Client: The target is the head-tail adaptor protein from Staphylococcaceae: MMTMTHLINKMNQVIEFQEKKRINDKGIVKESYETVFKAYAHIDTVWAKDYQTAVSSGTQNRVKFTIRFVPVEITNKMHIQFKGQTYEIKEVFPDYTNHEVISIMAEQVGL

The starting nanobody, numbered sequentially like the target, is: EVQLAESGGGLVEPGGSLRLSCAASGRIFDELSVGWGRQAPGKQRELVATIYDTGYIGYVDSVKGRFTISRDNAKNTVYLQMNSLKPEDTAVYYCNAEQMTPDGGEETSWGQGTQVTVSS

Computed backbone of the complex, before any changes:
């Protein structure tokens, strides 16, 4: 069983949140994903015993990132960089009531 | 170690404006994420605005469009411009600084606080 104190103590991996930046420089549009902030996260991957269910439902590439509350609207237009890999954000579950943690479901790009 | 000193609080009428300032010392300011939290009587302290070392800015919904955070790296100072103030904005406002540590945690510093009271 994981309490909030235990979950915060397991937020020991650095992840980077990225946004697509578009610059219109005299009619030339430049786009790239740039890091906008970093956070410490707890990272959950699919359990081995849940692997068959994840494969049949198409969720085997999912990772759950859990961070402390930040006053940032995190959206599915952002990417997460973690250990040299890019993840697309699929769902965000903020704690609007207690402002303790934000849970983010993401999938690795190009798997 | 970061030391934070807030100023600019006071009494203001609803609809009025205040500008809070926070001077930081000790660490390289450019590497800090800095922001503001507030604590109303009987409530938990809540973050309301943060400006990250990248310049990225976040606000909670209750202050969006009314509050503006900014930083002046040359002066090691963060500001909170508060417009269209409401009685529910009444709180002690605390400056906040965060830095990621090598041992896998976030190091957080808070100032002493400055009172903001919005009342007729």
């Amino acid at each position: 069983m994981m309490t909030m104190t235990h979950l915060i103590n397991k937020m020991n991996q650095v992840i980077e949140f990225q946004e697509k930046k578009r610059i219109n420089d005299k009619g030339i549009v430049k786009e790239s994903y740039e890091t906008v902030f970093k956070a410490y996260a707890h990272i959950d991957t699919v359990w081995a015993k849940d692997y068959q269910t994840a494969v049949s439902s198409g969720t085997q590439n999912r990772v759950k990132f859990t961070i402390r509350f930040v006053p940032v609207e995190i959206t599915n237009k952002m990417h997460i960089q973690f250990k040299g890999q890019t993840y697309e954000i699929k769902e965000v579950f903020p704690d609007y009531t207690n402002h303790e943690v934000i849970s983010i479901m993401a999938e690795q790009v190009g798997l | 170690e970061v030391q934070l000193a807030e100023s600019g609080g006071g009494l203001v009428e609803p609809g009025g404006s205040l500008r809070l300032s926070c001077a930081a010392s000790g660490r390289i300011f450019d590497e800090l994420s800095v922001g503001w939290g507030r604590q109303a009587p009987g409530k938990q302290r809540e973050l309301v605005a943060t400006i990250y070392d990248t310049g990225y800015i976040g606000y909670v919904d209750s202050v969006k469009g009314r509050f503006t955070i900014s930083r002046d790296n040359a002066k090691n100072t963060v500001y909170l411009q508060m417009n269209s103030l409401k009685p529910e904005d009444t709180a002690v406002y605390y400056c906040n600084a965060e830095q990621m540590t090598p041992d896998g945690g976030e190091e957080t510093s808070w100032g002493q606080g400055t009172q903001v009271t919005v009342s007729s």

Consultant: All structures and binding effects here are computed predictions, not measurements.

Client: What does Tyr52Asn/Gly58Gln/Tyr59His/Gly104Asp do to the nanobody?

Consultant: It brings a large predicted loss, with no reliable docking. In the starting design, CDR2's Tyr52 rests against target Phe37 and Val72, and Gly58 skims Pro71 and Val72. Polar replacements may suit that greasy patch poorly, but four simultaneous edits obscure the cause.

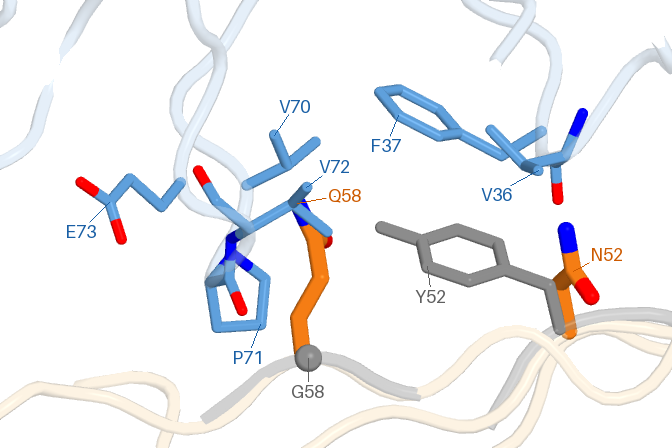
Tyr52Asn/Gly58Gln is overlaid on the earlier pose near Phe37, Pro71 and Val72, with old side chains gray, new ones orange and target residues blue. The close-ups each come from a single predicted structure, whose polar contacts are dashed; the text counts only contacts that most of the models share.

Client: And Tyr52Phe/Tyr56Val/Gly58Asp/Met100Phe?

Consultant: This is computed to be strongly unfavorable, and its placement is uncertain. Binder Tyr56 normally hydrogen-bonds to target Glu19 while covering Val36, Phe37 and Val72. Valine lacks both that hydroxyl and that reach, though the other edits could also be responsible.

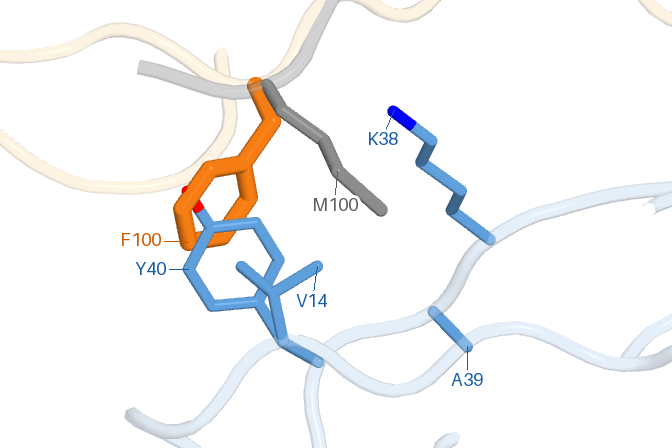
Met100Phe is overlaid on the earlier pose beside target Val14, Lys38, Ala39 and Tyr40.

Client: What about Gln99Gly/Met100Val/Gly104Asp/Glu106Leu, all in CDR3?

Consultant: Predicted binding is about unchanged. Val100 gives up methionine's contacts with target Val14, Lys38, Ala39 and Tyr40. The backbone hydrogen bond to Tyr40 passes from binder Thr101 to Asp104, Leu106 keeps touching Tyr40, and position 99 has no lasting contact either way. This loop seems adaptable.

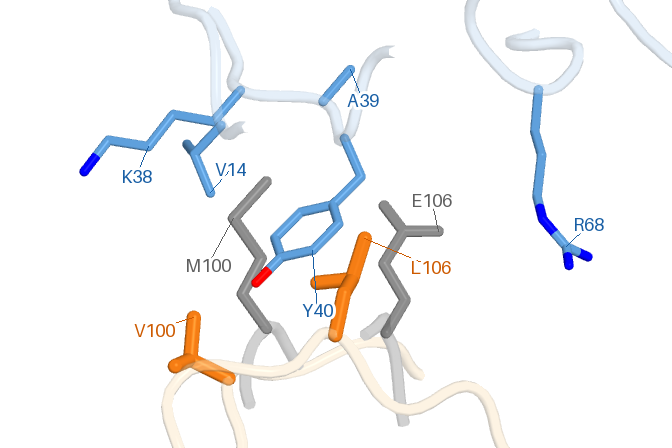
Met100Val/Glu106Leu is shown with target Val14, Lys38, Ala39, Tyr40 and Arg68.

Client: How does Gly105Pro fare?

Consultant: It is computed to be neutral. Proline settles against target Tyr40, which glycine only grazed, but binder Glu106 loses its contact with that ring, perhaps an even trade.

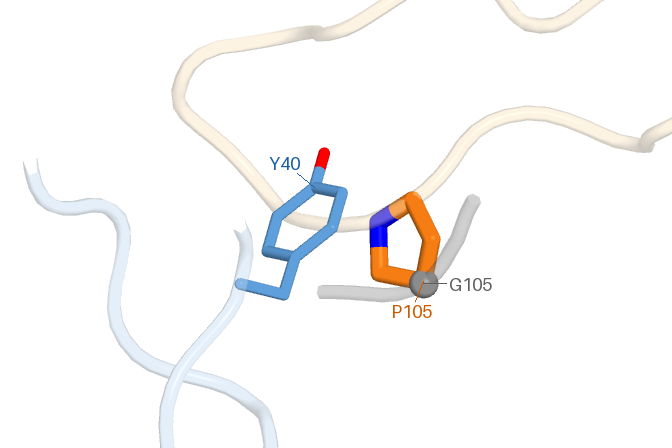
Gly105Pro is shown beside target Tyr40.

Client: What happens with Thr54Tyr?

Consultant: A large predicted loss follows, leaving no dependable binding position. Thr54 in CDR2 sits against target Val36 and hydrogen-bonds to its backbone. A long aromatic side chain probably cannot reproduce that close approach to the strand.

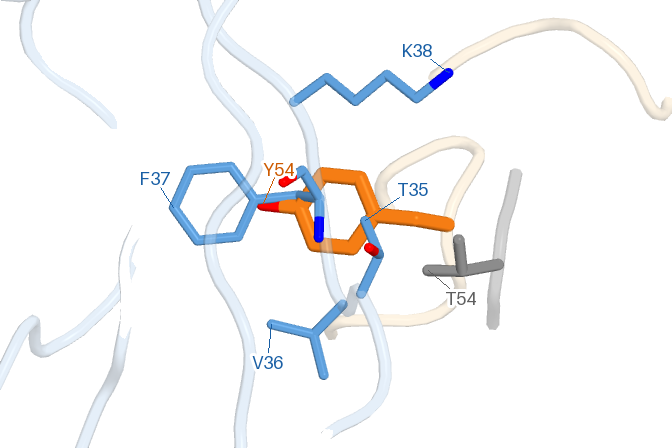
Thr54Tyr is overlaid on the earlier pose near target Thr35, Val36, Phe37 and Lys38.

Client: And Tyr52Phe alone?

Consultant: That is a predicted gain, and it becomes the best design so far. The ring keeps target Phe37 and Val72 and adds Val70, while binder Thr108 gains a hydrogen bond to target Arg68. Dropping the hydroxyl plausibly suits these nonpolar neighbors. The earlier loss involving Phe52 therefore seems to depend on its companion edits.

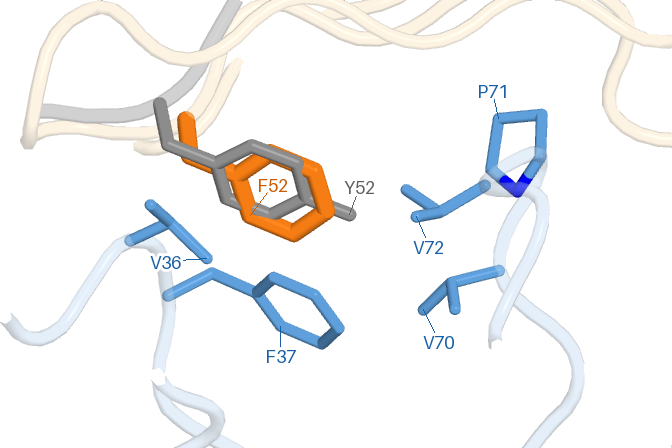
Tyr52Phe is shown among target Phe37, Val70, Pro71 and Val72.

Client: With Phe52 carried forward, what does Gly104Ser do?

Consultant: It makes no appreciable predicted difference. The glycine only brushes target Asn12 and Tyr40, and serine forms no persistent contact, so little seems to be at stake.

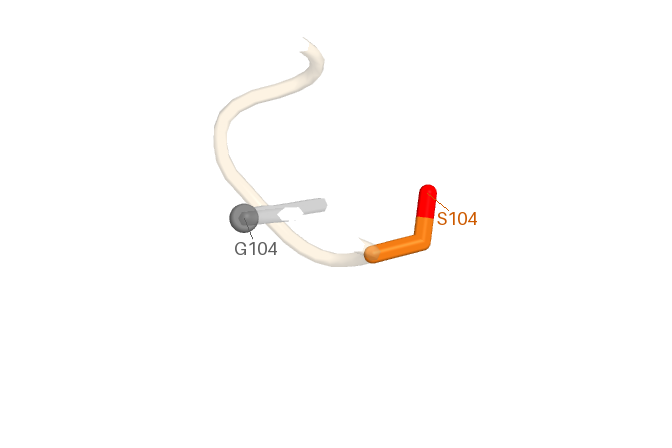
Gly104Ser is shown with the old binder overlaid on the new pose and no target residue near enough to draw.

Client: What about Met100Ala?

Consultant: The computed result is level with the best design so far. Alanine retains only a faint touch on target Tyr40 from methionine's broad patch, and framework Leu47 loses target Phe69. The contacts don't explain why this costs so little.

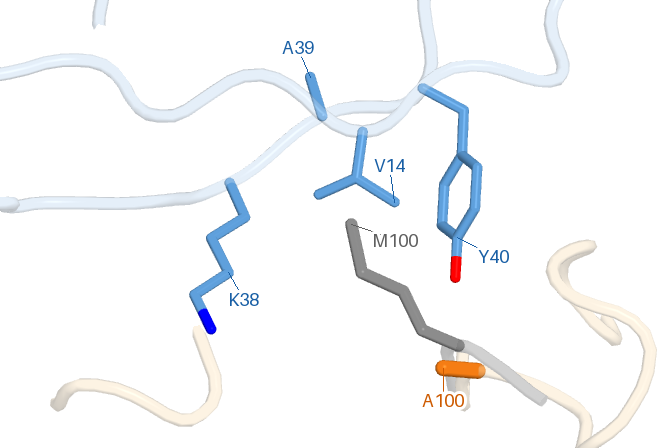
Met100Ala is shown facing target Val14, Lys38, Ala39 and Tyr40.

Client: How about Tyr59Asn?

Consultant: It is neutral in the predictions. This CDR2 residue hydrogen-bonds to target Pro71 backbone to backbone, and asparagine preserves the bond, so the ring appears dispensable.

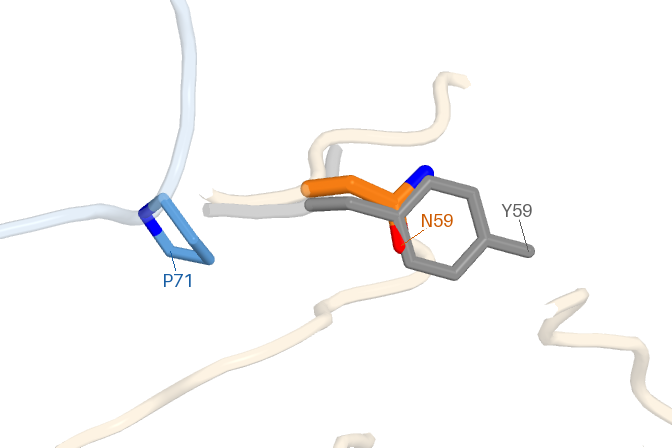
Tyr59Asn is shown beside target Pro71.

Client: What comes of Phe52Leu/Tyr56Val/Gly58Val/Thr101Ile?

Consultant: The set is computed to be strongly unfavorable, with no trustworthy complex. It removes both binder rings lying on target Phe37 and Val72, along with the hydroxyl that bonds to Glu19, and adds bulk at position 58. Any of these could matter, as could the edit at Thr101, which only skims target Tyr40 here.

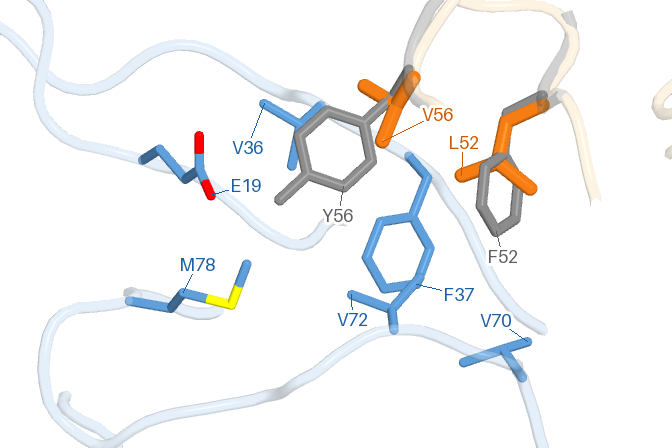
Phe52Leu/Tyr56Val is overlaid on the earlier pose near target Glu19, Phe37, Val70 and Val72.

Client: And Gly58Pro/Gly104Leu/Gly105Asn/Thr108Ile?

Consultant: The predicted loss is large, and the docking is unresolved. Three flexible binder glycines disappear, and isoleucine cannot make Thr108's hydrogen bond to target Arg68. Proline might distort CDR2, but its effect isn't isolated.

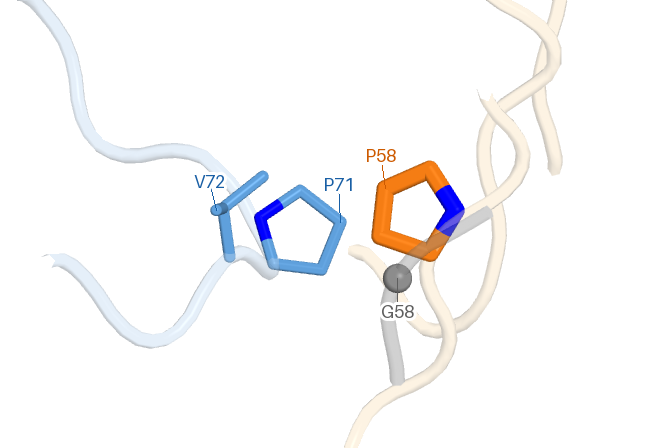
Gly58Pro is shown with target Pro71 and Val72.

Client: What does Tyr59Phe do?

Consultant: Predicted binding holds steady. The backbone bond to target Pro71 survives, as with asparagine, again suggesting that the main chain does the work here.

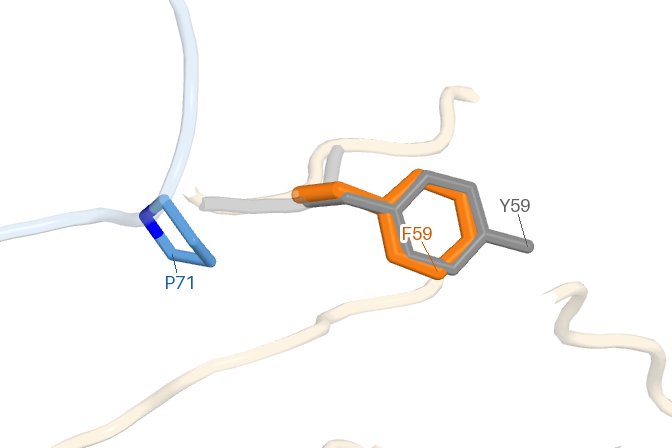
Tyr59Phe is shown next to target Pro71.

Client: What about Thr108Asp in CDR3?

Consultant: Neither a gain nor a loss is predicted. The hydrogen bond to target Arg68 becomes a salt bridge. The charges match, but the cost of shedding water may offset their attraction.

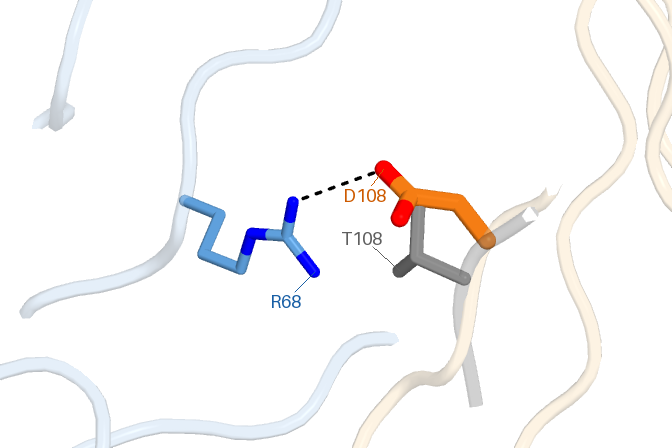
Thr108Asp is shown with target Arg68.

Client: How does Gly58Tyr turn out?

Consultant: It is computed to be strongly unfavorable, and no convincing binding arrangement emerges. Glycine lies beside target Pro71 and Val72, hardly contacting them. This single edit suggests there is little room for a side chain, or that the backbone needs glycine. Either would fit the losses in candidates carrying glutamine, aspartate, valine or proline here.

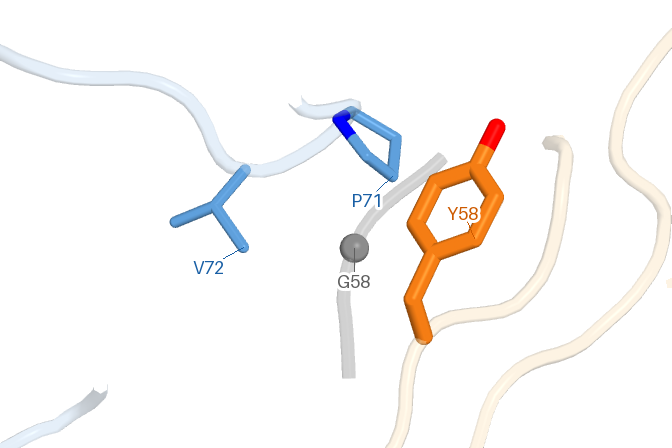
Gly58Tyr is shown beside target Pro71 and Val72.

Client: And Met100Ile/Gly105Pro/Glu106Met/Thr108Glu?

Consultant: This candidate is computed to be favorable and becomes the best design so far. Ile100 keeps target Val14, Lys38, Ala39 and Tyr40, while Pro105 just grazes Tyr40. Met106 surrenders glutamate's salt bridge to Arg68 but lies against both Tyr40 and Arg68, and Glu108 forms a salt bridge where threonine had a hydrogen bond. Combining nonpolar cover with charge pairing may help, though no single edit can take the credit.

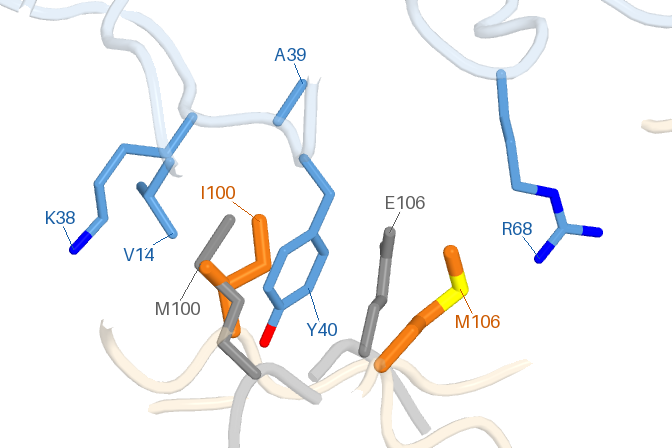
Met100Ile/Glu106Met is shown with target Val14, Lys38, Ala39, Tyr40 and Arg68.

Client: Keeping those four edits, what does Ile100Val do?

Consultant: The prediction hardly moves. The shorter valine loses target Ala39 but holds Val14, Lys38 and Tyr40. Binder Gly104 and Pro105 gain backbone hydrogen bonds to Tyr40, which may compensate.

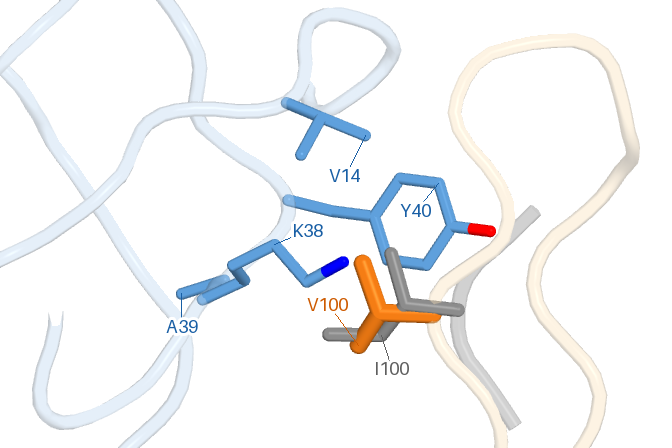
Ile100Val is shown against target Val14, Lys38, Ala39 and Tyr40.

Client: What about Thr101Ser?

Consultant: It is computed to be neutral. Both residues bond to target Tyr40 through the backbone, so threonine's methyl group seems to add little.

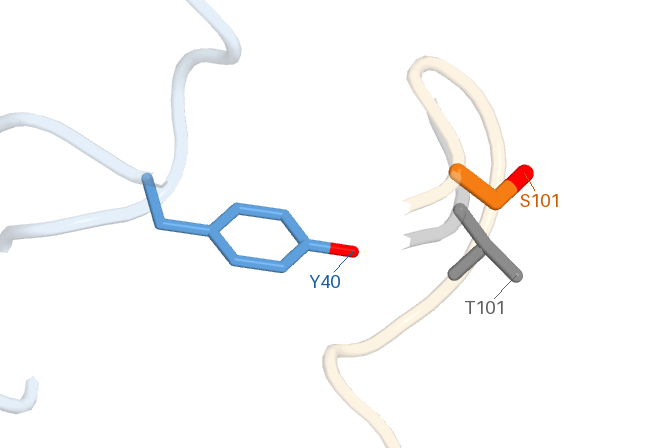
Thr101Ser is shown beside target Tyr40.

Client: And Thr54Ser/Gly58Asp/Gly104Val/Met106Phe?

Consultant: That gives a large predicted loss, with no credible placement. Replacing Gly58 is a suspect, given the tyrosine result. But serine also trims the side chain touching target Val36, and Val104 and Phe106 add bulk near target Tyr40, so the cause stays open.

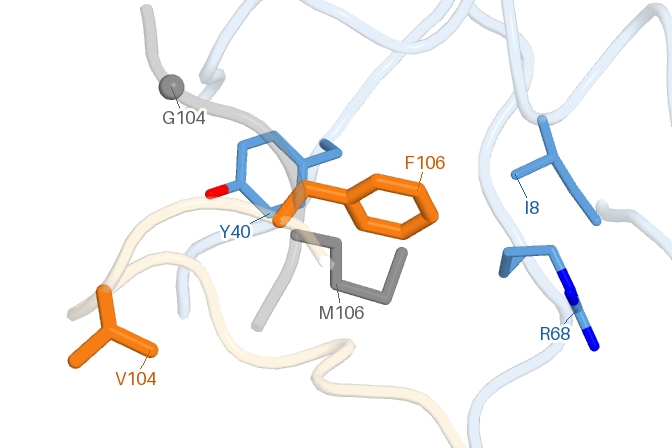
Gly104Val/Met106Phe is overlaid on the earlier pose near target Ile8, Tyr40 and Arg68.

Client: Which design is best overall?

Consultant: The one carrying Tyr52Phe/Met100Ile/Gly105Pro/Glu106Met/Thr108Glu, a predicted gain over the start with a confidently modelled interface: EVQLAESGGGLVEPGGSLRLSCAASGRIFDELSVGWGRQAPGKQRELVATIFDTGYIGYVDSVKGRFTISRDNAKNTVYLQMNSLKPEDTAVYYCNAEQITPDGPMEESWGQGTQVTVSS

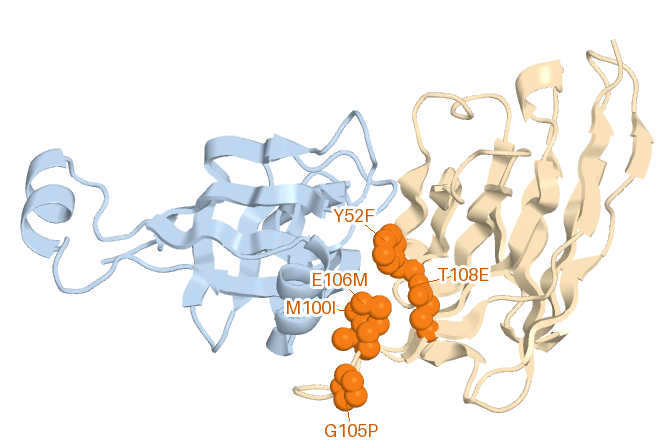
The final complex shows the target in pale blue and the binder in pale orange, with side chains that differ from the start as orange spheres.

Client: What does this target want from a binder?

Consultant: The predictions favor a close, largely nonpolar fit around target Phe37, Pro71 and Val72. That means phenylalanine at binder position 52, with Leu47, Thr50 and Val60 against Pro71. The best design also keeps Tyr56 reaching Glu19 and Thr54 bonding to Val36's backbone. Position 59 contributes its backbone and accepts tyrosine, phenylalanine or asparagine.

CDR3 is more tolerant. The favored combination places nonpolar Ile100 and Met106 around target Tyr40, alongside Pro105, with a backbone bond from position 101 and Glu108 pairing with Arg68. An acid at 108 is not enough by itself, judging from aspartate.

The predictions argue most clearly against bulk at 54 and against replacing Gly58. Removing the rings at 52 or 56 also looks risky, though that evidence comes only from combined edits.